# Fitting a helical minibinder to a DUF3126 protein

A phenylalanine on one of the target's strands marked this binding site, with acidic residues to one side and a patch of valine and leucine close by. The target was a DUF3126 domain-containing protein from Alphaproteobacteria, possibly a single domain of it, and the binder was an 88-residue minibinder. Every structure and binding outcome here was predicted by computation, and none was measured.

Target sequence: MTPTEIARVEDYLRRTFDNPKIAVDVPKKKHLPVEMRVGDEFVGVVHRDEDEGEVSYSLNLVILEEDLPPAK

Starting binder: SNLTPEEQLERRNMMKGPKAIKVQFERARAQVARAGGNLSPKTRDELIDLLRYFLDRLDYILANGVMVTFVKELRAEVAALLAEVKAQ

Co-folded model of the target and the binder:
Amino acid sequence: MTPTEIARVEDYLRRTFDNPKIAVDVPKKKHLPVEMRVGDEFVGVVHRDEDEGEVSYSLNLVILEEDLPPAK
Amino acid sequence: SNLTPEEQLERRNMMKGPKAIKVQFERARAQVARAGGNLSPKTRDELIDLLRYFLDRLDYILANGVMVTFVKELRAEVAALLAEVKAQ
């Protein structure tokens, strides 16, 4: 993903989830992972998919069980 | 807990790392399989960089004693794919 693509995905996520703390970080090299965070908390990765000339972006978020509210 | 809020955040981020790496690794493994031994030099070099980045991250996490069994198994898979790609 290019820095411009990353910025556009970040803006979309911030608008869509109404959360200005959402950030999508530009990796040190273009082919390294694109990471998503909320504030300082790492939450997952963004992947660019291309199928038959159609581009889409997928998020893979990680939720730890310890971060869930207690079971009833 | 003796951990500061900053230390707790770092530990949570470290616990998420191996799961995120596994997803990205599976995509890389599929890419290598689809190439069938025909990786371009540029793609090969980029994959080597990516797989080394995963190993460095997993080694750091392992040194901190986090998710040891999962990390060791994933590290072995990443190392094996790296060796395969380097042999091409």
């Amino acid at each position: 993903m290019t820095p411009t693509e990353i910025a556009r995905v970040e803006d979309y996520l911030r608008r869509t989830f109404d959360n200005p703390k959402i950030a999508v970080d530009v990796p040190k090299k273009k082919h390294l992972p694109v990471e998503m965070r909320v504030g300082d908390e790492f939450v997952g990765v963004v992947h660019r998919d291309e199928d038959e000339g159609e581009v889409s972006y997928s998020l893979n978020l990680v939720i730890l069980e310890e971060d869930l509210p207690p079971a009833k | 807990s003796n951990l500061t809020p900053e230390e707790q955040l770092e530990r949570r981020n470290m616990m998420k790392g191996p799961k995120a790496i596994k997803v990205q690794f599976e995509r890389a493994r599929a890419q290598v399989a689809r190439a069938g031994g025909n990786l371009s030099p540029k793609t090969r070099d980029e994959l080597i960089d990516l797989l080394r980045y995963f190993l460095d991250r997993l080694d750091y996490i392992l040194a901190n004693g986090v998710m040891v069994t999962f990390v060791k198994e994933l590290r072995a898979e990443v190392a094996a794919l790296l060796a395969e790609v380097k042999a091409q």

The binder's first helix ran from the target's acidic D40, E41, E66 and D67, across F42, V62 and L64, to V45 and H47. Its second helix met the target's K29 to P33 loop and E35. Each variant carried two swaps in the binder and was compared with the parent, the best design up to that point.

## Around F42 and its acidic neighbours

The first variant combined G to T at position 17 with A to S at position 20, and predicted binding was improved. Position 17 only grazed the target's F42 before and after, while S20 rested against the ring as alanine had. Salt bridges from the binder's R12 and R27 to the target's D67 and D49, respectively, disappeared. These contacts did not explain the gain, though replacing a flexible glycine may have steadied the helix. Both swaps were carried forward.

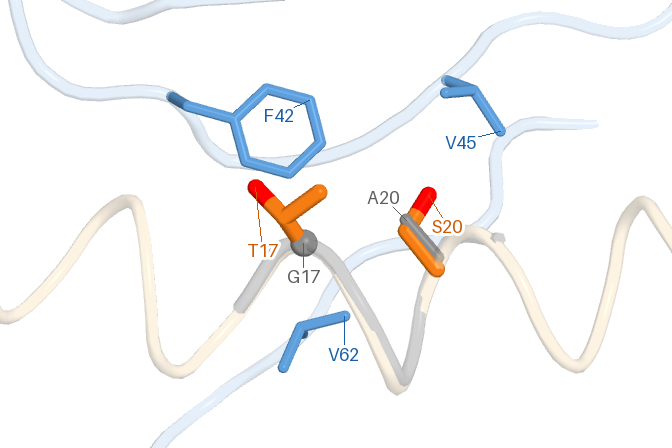
G to T at position 17 and A to S at position 20 beside the target's F42, V45 and V62, with old side chains gray, new ones orange and target residues blue. Throughout, dashed lines are the polar contacts of just the one model drawn; the discussion ignores those that don't recur across predictions.

With L to K at position 9 and Y to R at position 60, predicted binding was essentially unchanged. The binder's L9 had lain against the target's D40 and E41. Lysine left E41 but formed a salt bridge with D40, perhaps an even trade. Position 60, on the second helix, had no lasting target contact in either form. The parent was kept.

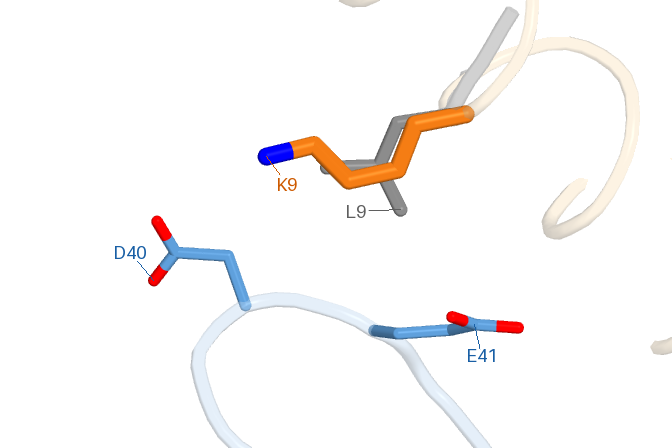
L to K at position 9, with the target's D40 and E41.

Pairing L to K at position 9 with K to Y at position 16 gave a much poorer predicted binder. The binder's K16 had formed a salt bridge with the target's E41, hydrogen-bonded to the F42 backbone and lain along F42, V62 and L64. Tyrosine kept the nonpolar contacts, reached I63 and hydrogen-bonded to D67, but lost both of lysine's polar links. The binder's R11 also lost its salt bridge to the target's E66. Since K9 had been tolerated before, Y16 was the likelier cause, suggesting that extra packing could not replace a well-placed amine.

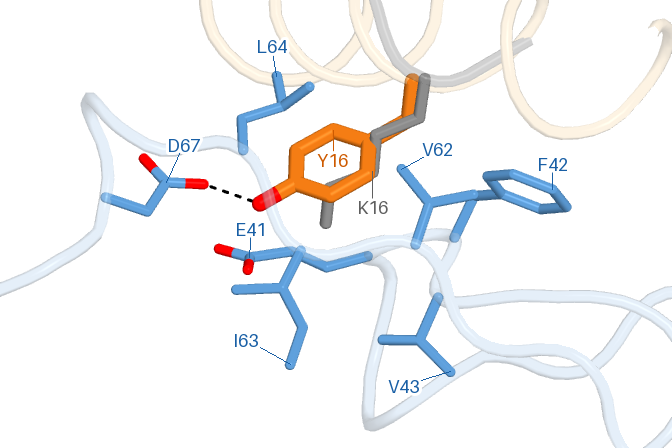
K to Y at position 16, among the target's E41, F42, V62, L64 and D67.

## Across P33 and toward the acidic end

Q to R at position 24, together with L to A at position 50, was predicted to be severely damaging. In the parent, the binder's Q24 touched the target's P33 and V45, and L50 covered L32 and P33, so both helices converged on one proline. The variant had no reliable docked arrangement from which to read new contacts. Arginine may have been too long for the space, or alanine too short to cover the loop.

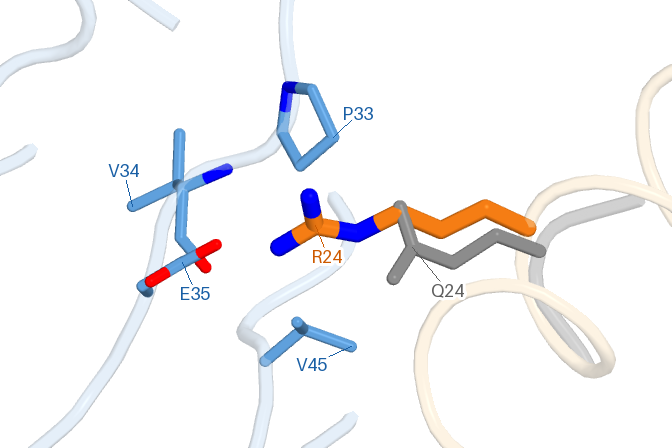
Q to R at position 24, overlaid on the parent's pose near the target's P33, V34, E35 and V45.

Computed binding also went down sharply with Q to M at position 24 and R to Y at position 57. The model could not place this binder with confidence. Methionine removed the polar amide beside the target's P33 and V45, and tyrosine removed the charge that had paired with E35. Either could have mattered.

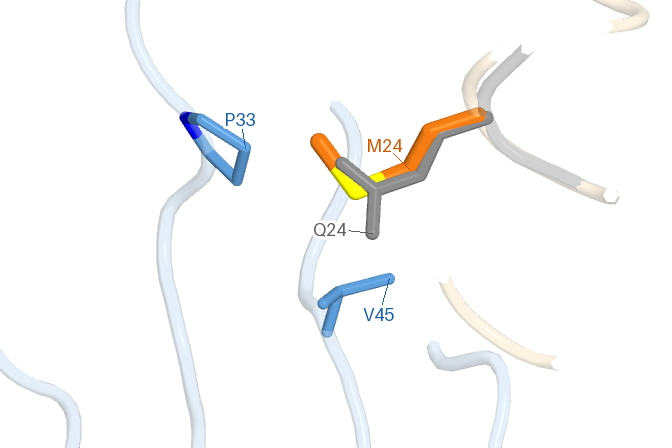
Q to M at position 24, overlaid on the parent's pose beside the target's P33 and V45.

For R to V at position 27 with L to M at position 50, the predicted effect was strongly negative. The binder's R27 had lain against the target's H47, which a short valine would probably struggle to reach. Methionine kept position 50 nonpolar but offered the target's loop a different, more flexible shape. No dependable pose emerged to test either idea.

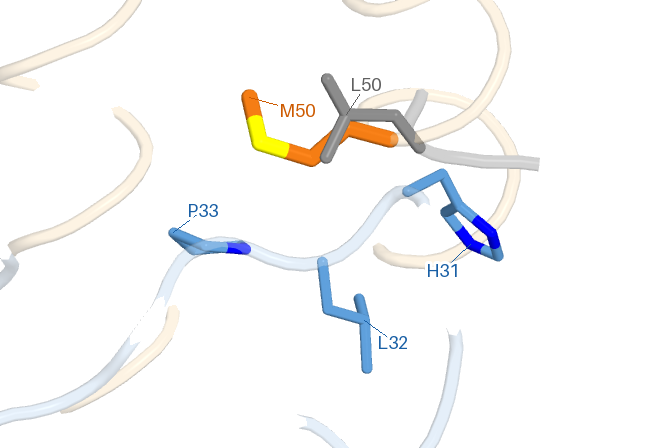
L to M at position 50, with the target's H31, L32 and P33.

The variant with L to H at position 9 and R to L at position 57 was a far poorer predicted binder. Its placement was again uncertain. Histidine put a ring where leucine had met the target's D40 and E41, and L57 could not form a salt bridge with E35. Both replacements of R57 had now accompanied large losses, which suggested that its charge mattered, although neither was tested alone.

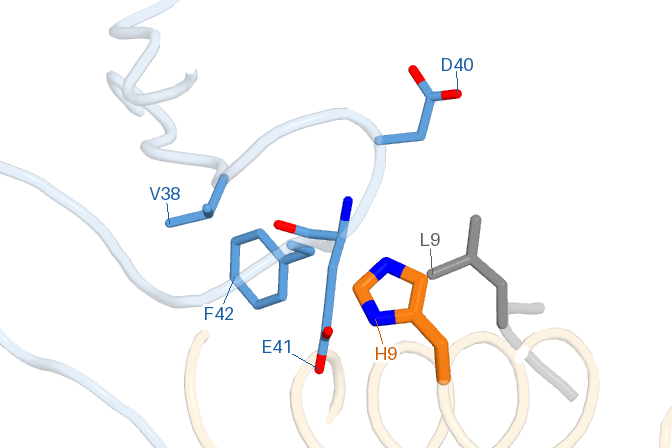
L to H at position 9, overlaid on the parent's pose near the target's V38, D40, E41 and F42.

Predicted binding was reduced by L to N at position 9 with Q to V at position 24. The binder's N9 traded leucine's packing for a hydrogen bond to the target's D40 backbone. V24 still touched the target's P33 but no longer reached V45, and the binder's F54 gained contact with P33. The shorter side chains may have left too little surface covered.

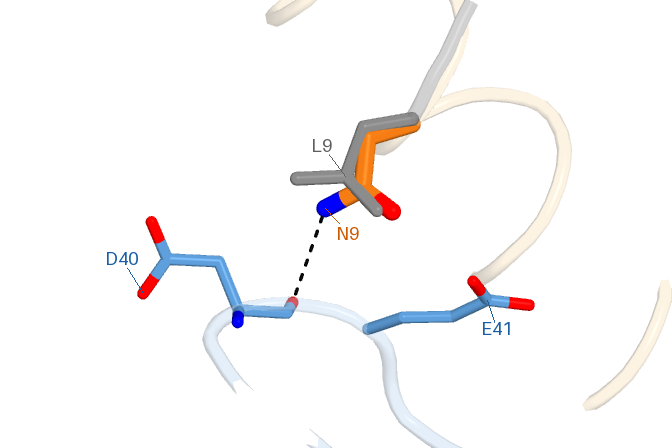
L to N at position 9, with the target's D40 and E41.

When L to F at position 9 was joined by Q to M at position 24, computed binding went down steeply. The binder's F9 touched the target's E41 but not D40. M24 kept glutamine's contacts with P33 and V45, and the binder's R27 regained its salt bridge to the target's D49. Such modest changes did not account for so large a loss. Still, every variant that replaced Q24 had fared worse, hinting that glutamine's combination of length and polarity suited this spot.

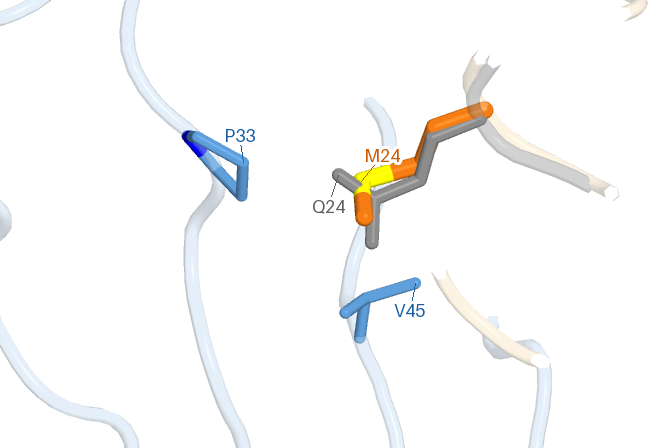
Q to M at position 24, with the target's P33 and V45.

## N60, H47 and the H31 loop

R to H at position 11 and V to H at position 23 were together predicted to be tolerated, with little change either way. The binder's H11 lost arginine's salt bridge to the target's E66, while H23 lay against N60 as valine had. The binder's R12 left the target's L64 but regained D67, and R27 paired with the target's D49 again, perhaps compensating. The parent stayed in place.

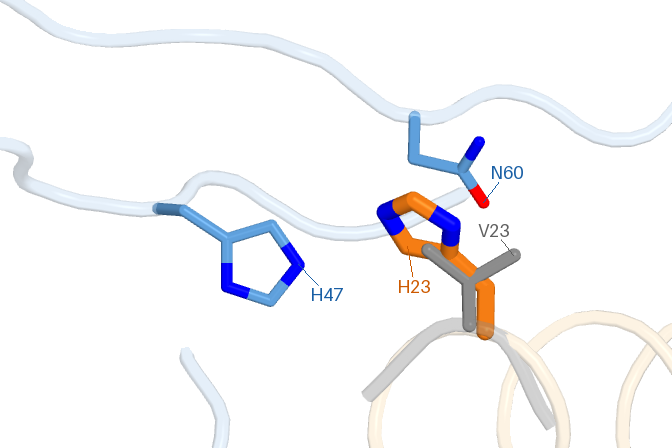
V to H at position 23, with the target's H47 and N60.

Combining V to I at position 23 with E to Y at position 46 greatly reduced predicted binding. No trustworthy complex was obtained. The binder's V23 had touched the target's N60, and E46 had touched H31. Since position 23 had accepted the larger histidine, suspicion fell more on tyrosine, which brought bulk and removed a negative charge beside a lysine-rich loop.

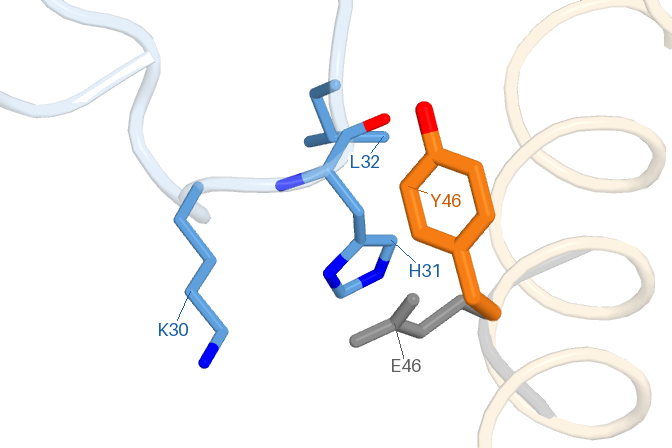
E to Y at position 46, overlaid on the parent's pose beside the target's K30, H31 and L32.

R to F at position 27 with Y to K at position 53 was predicted to be highly damaging. The binder's Y53 had spread its ring over the target's L32 and P33 while hydrogen-bonding to E35. Lysine might pair with E35, but it lacked that flat surface, and F27 put a rigid, uncharged ring where arginine had met H47. With the docking unresolved, these explanations remained guesses.

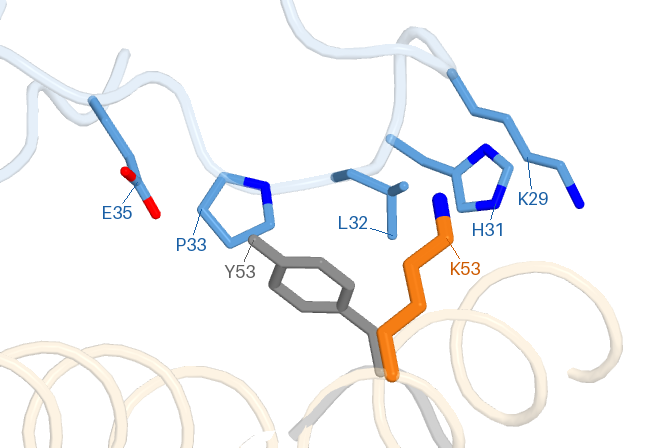
Y to K at position 53, overlaid on the parent's pose near the target's K29, H31, L32, P33 and E35.

## V62, L64 and the interface margins

Q to E at position 8 with K to L at position 19 produced a better predicted binder. Leucine touched the target's V62 as lysine had, plausibly giving this nonpolar residue a better-matched neighbour. The binder's Q8 had made no persistent contact, whereas E8 sat near the target's E66, normally an unfavourable meeting of like charges. The binder's R12 also recovered its salt bridge to D67. Neither swap could be credited alone, and both entered the new parent.

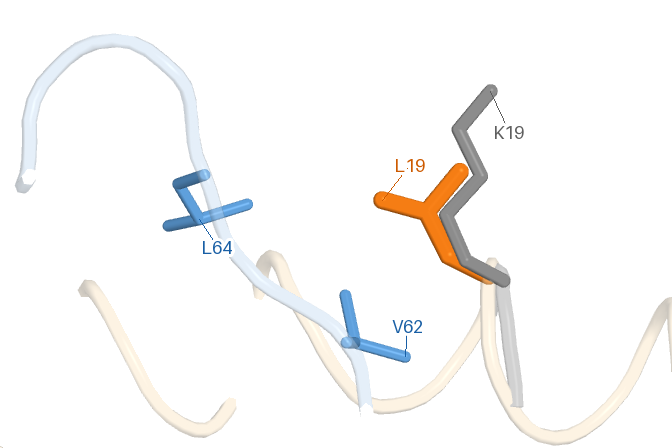
K to L at position 19, with the target's V62 and L64.

The predicted effect of R to K at position 11 with E to Q at position 46 was negative. The binder's K11 did not keep the salt bridge to the target's E66, and R12 lost contact with L64, although M15 now touched E66 and E8 no longer lay near it. Q46 still rested on the target's H31, but without a charge. Because losing the E66 bridge had been tolerated earlier, the missing acid at position 46 was a plausible contributor.

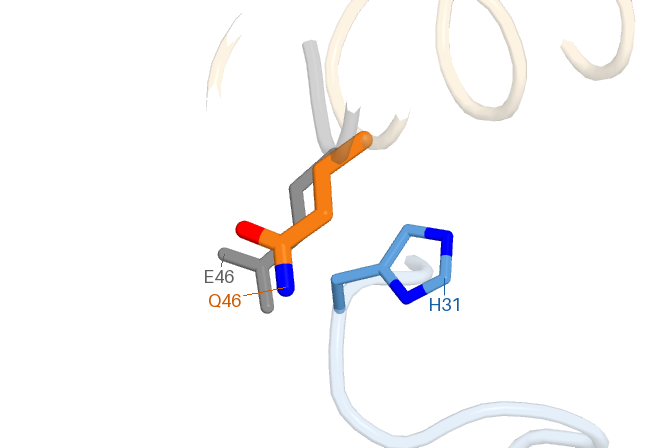
E to Q at position 46, with the target's H31.

M to R at position 15 with R to A at position 34 made computed binding go down. The binder's R15 kept methionine's contact with the target's L64 and added a salt bridge to E66, but R11 lost its own bridge to E66 and R12 left L64. The new charge thus seemed to replace an interaction while bringing polarity to a nonpolar patch. Position 34 had no regular target contact either way, though an indirect effect remained possible.

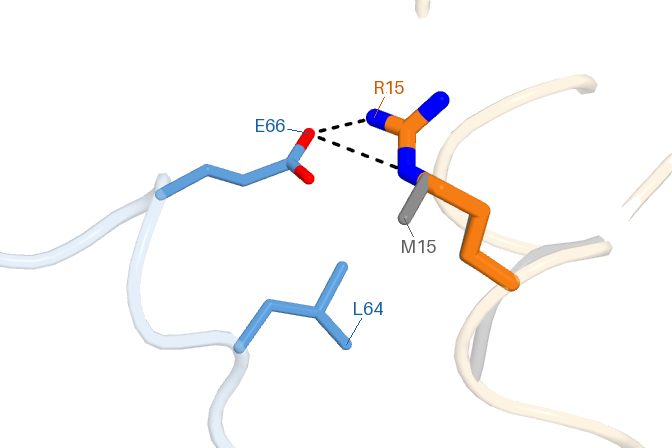
M to R at position 15, with the target's L64 and E66.

K to A at position 16 with L to I at position 19 yielded a poorer predicted binder. The binder's A16 still touched the target's F42 and V62, but lost L64, the E41 salt bridge and the backbone hydrogen bond. The binder's N13 also stopped packing against F42. I19 kept leucine's contact with V62, so the loss of lysine was the likelier explanation, consistent with the tyrosine result.

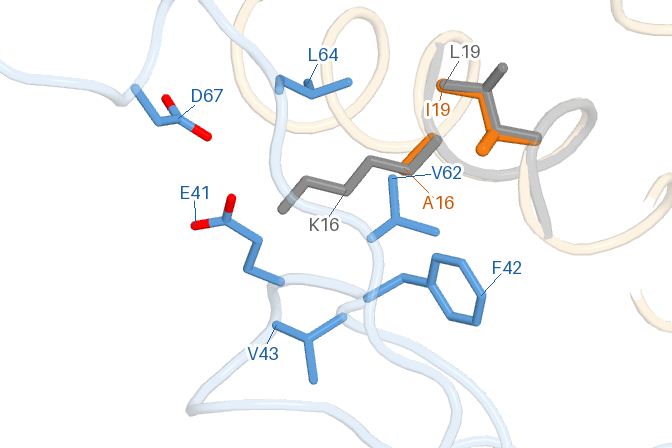
K to A at position 16 and L to I at position 19, near the target's E41, F42, V62, L64 and D67.

## What the target wanted

The best design carried four swaps: Q to E at position 8, G to T at position 17, K to L at position 19 and A to S at position 20. It was a better predicted binder than the start, with a confidently modelled interface.

Final binder: SNLTPEEELERRNMMKTPLSIKVQFERARAQVARAGGNLSPKTRDELIDLLRYFLDRLDYILANGVMVTFVKELRAEVAALLAEVKAQ

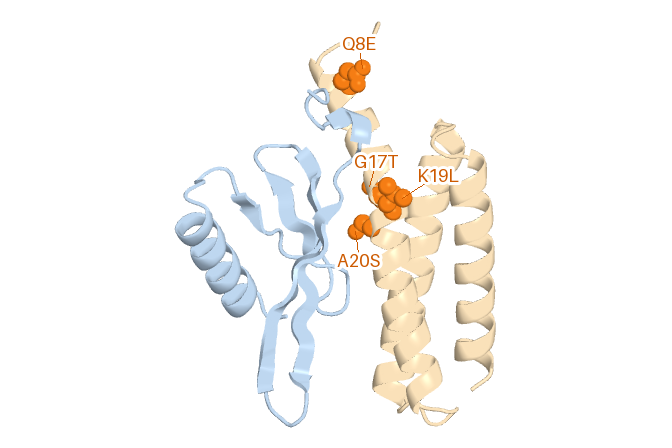
The final complex, with the target pale blue, the binder pale orange and side chains that differ from the start as orange spheres.

On the first helix, the predictions favored lysine at position 16, spanning the target's F42, V62 and L64 while bonding to E41 and the F42 backbone. Around it, the binder's N13 hydrogen-bonded to the target's backbone, R11 and R12 met the acidic residues, and a small S20 sat against F42. Nonpolar M15 and L19 suited the target's L64 and V62. Farther along, the predictions favored keeping Q24 against P33 and V45, and R27 against H47.

On the second helix, they favored the binder's acidic E46 and D49 beside the target's H31 and K29, L50 and Y53 over the nonpolar part of the loop, and a positive R57 opposite E35. Since swaps came in pairs, these preferences were inferences, and N13, R12 and D49 were never varied.

Positions 9, 11 and 23 allowed some substitutions. The changes to avoid, by these predictions, were replacing K16 or Q24, removing the charge at positions 27, 46 or 57, disturbing the cover over P33, and adding a salt bridge at the expense of existing contacts.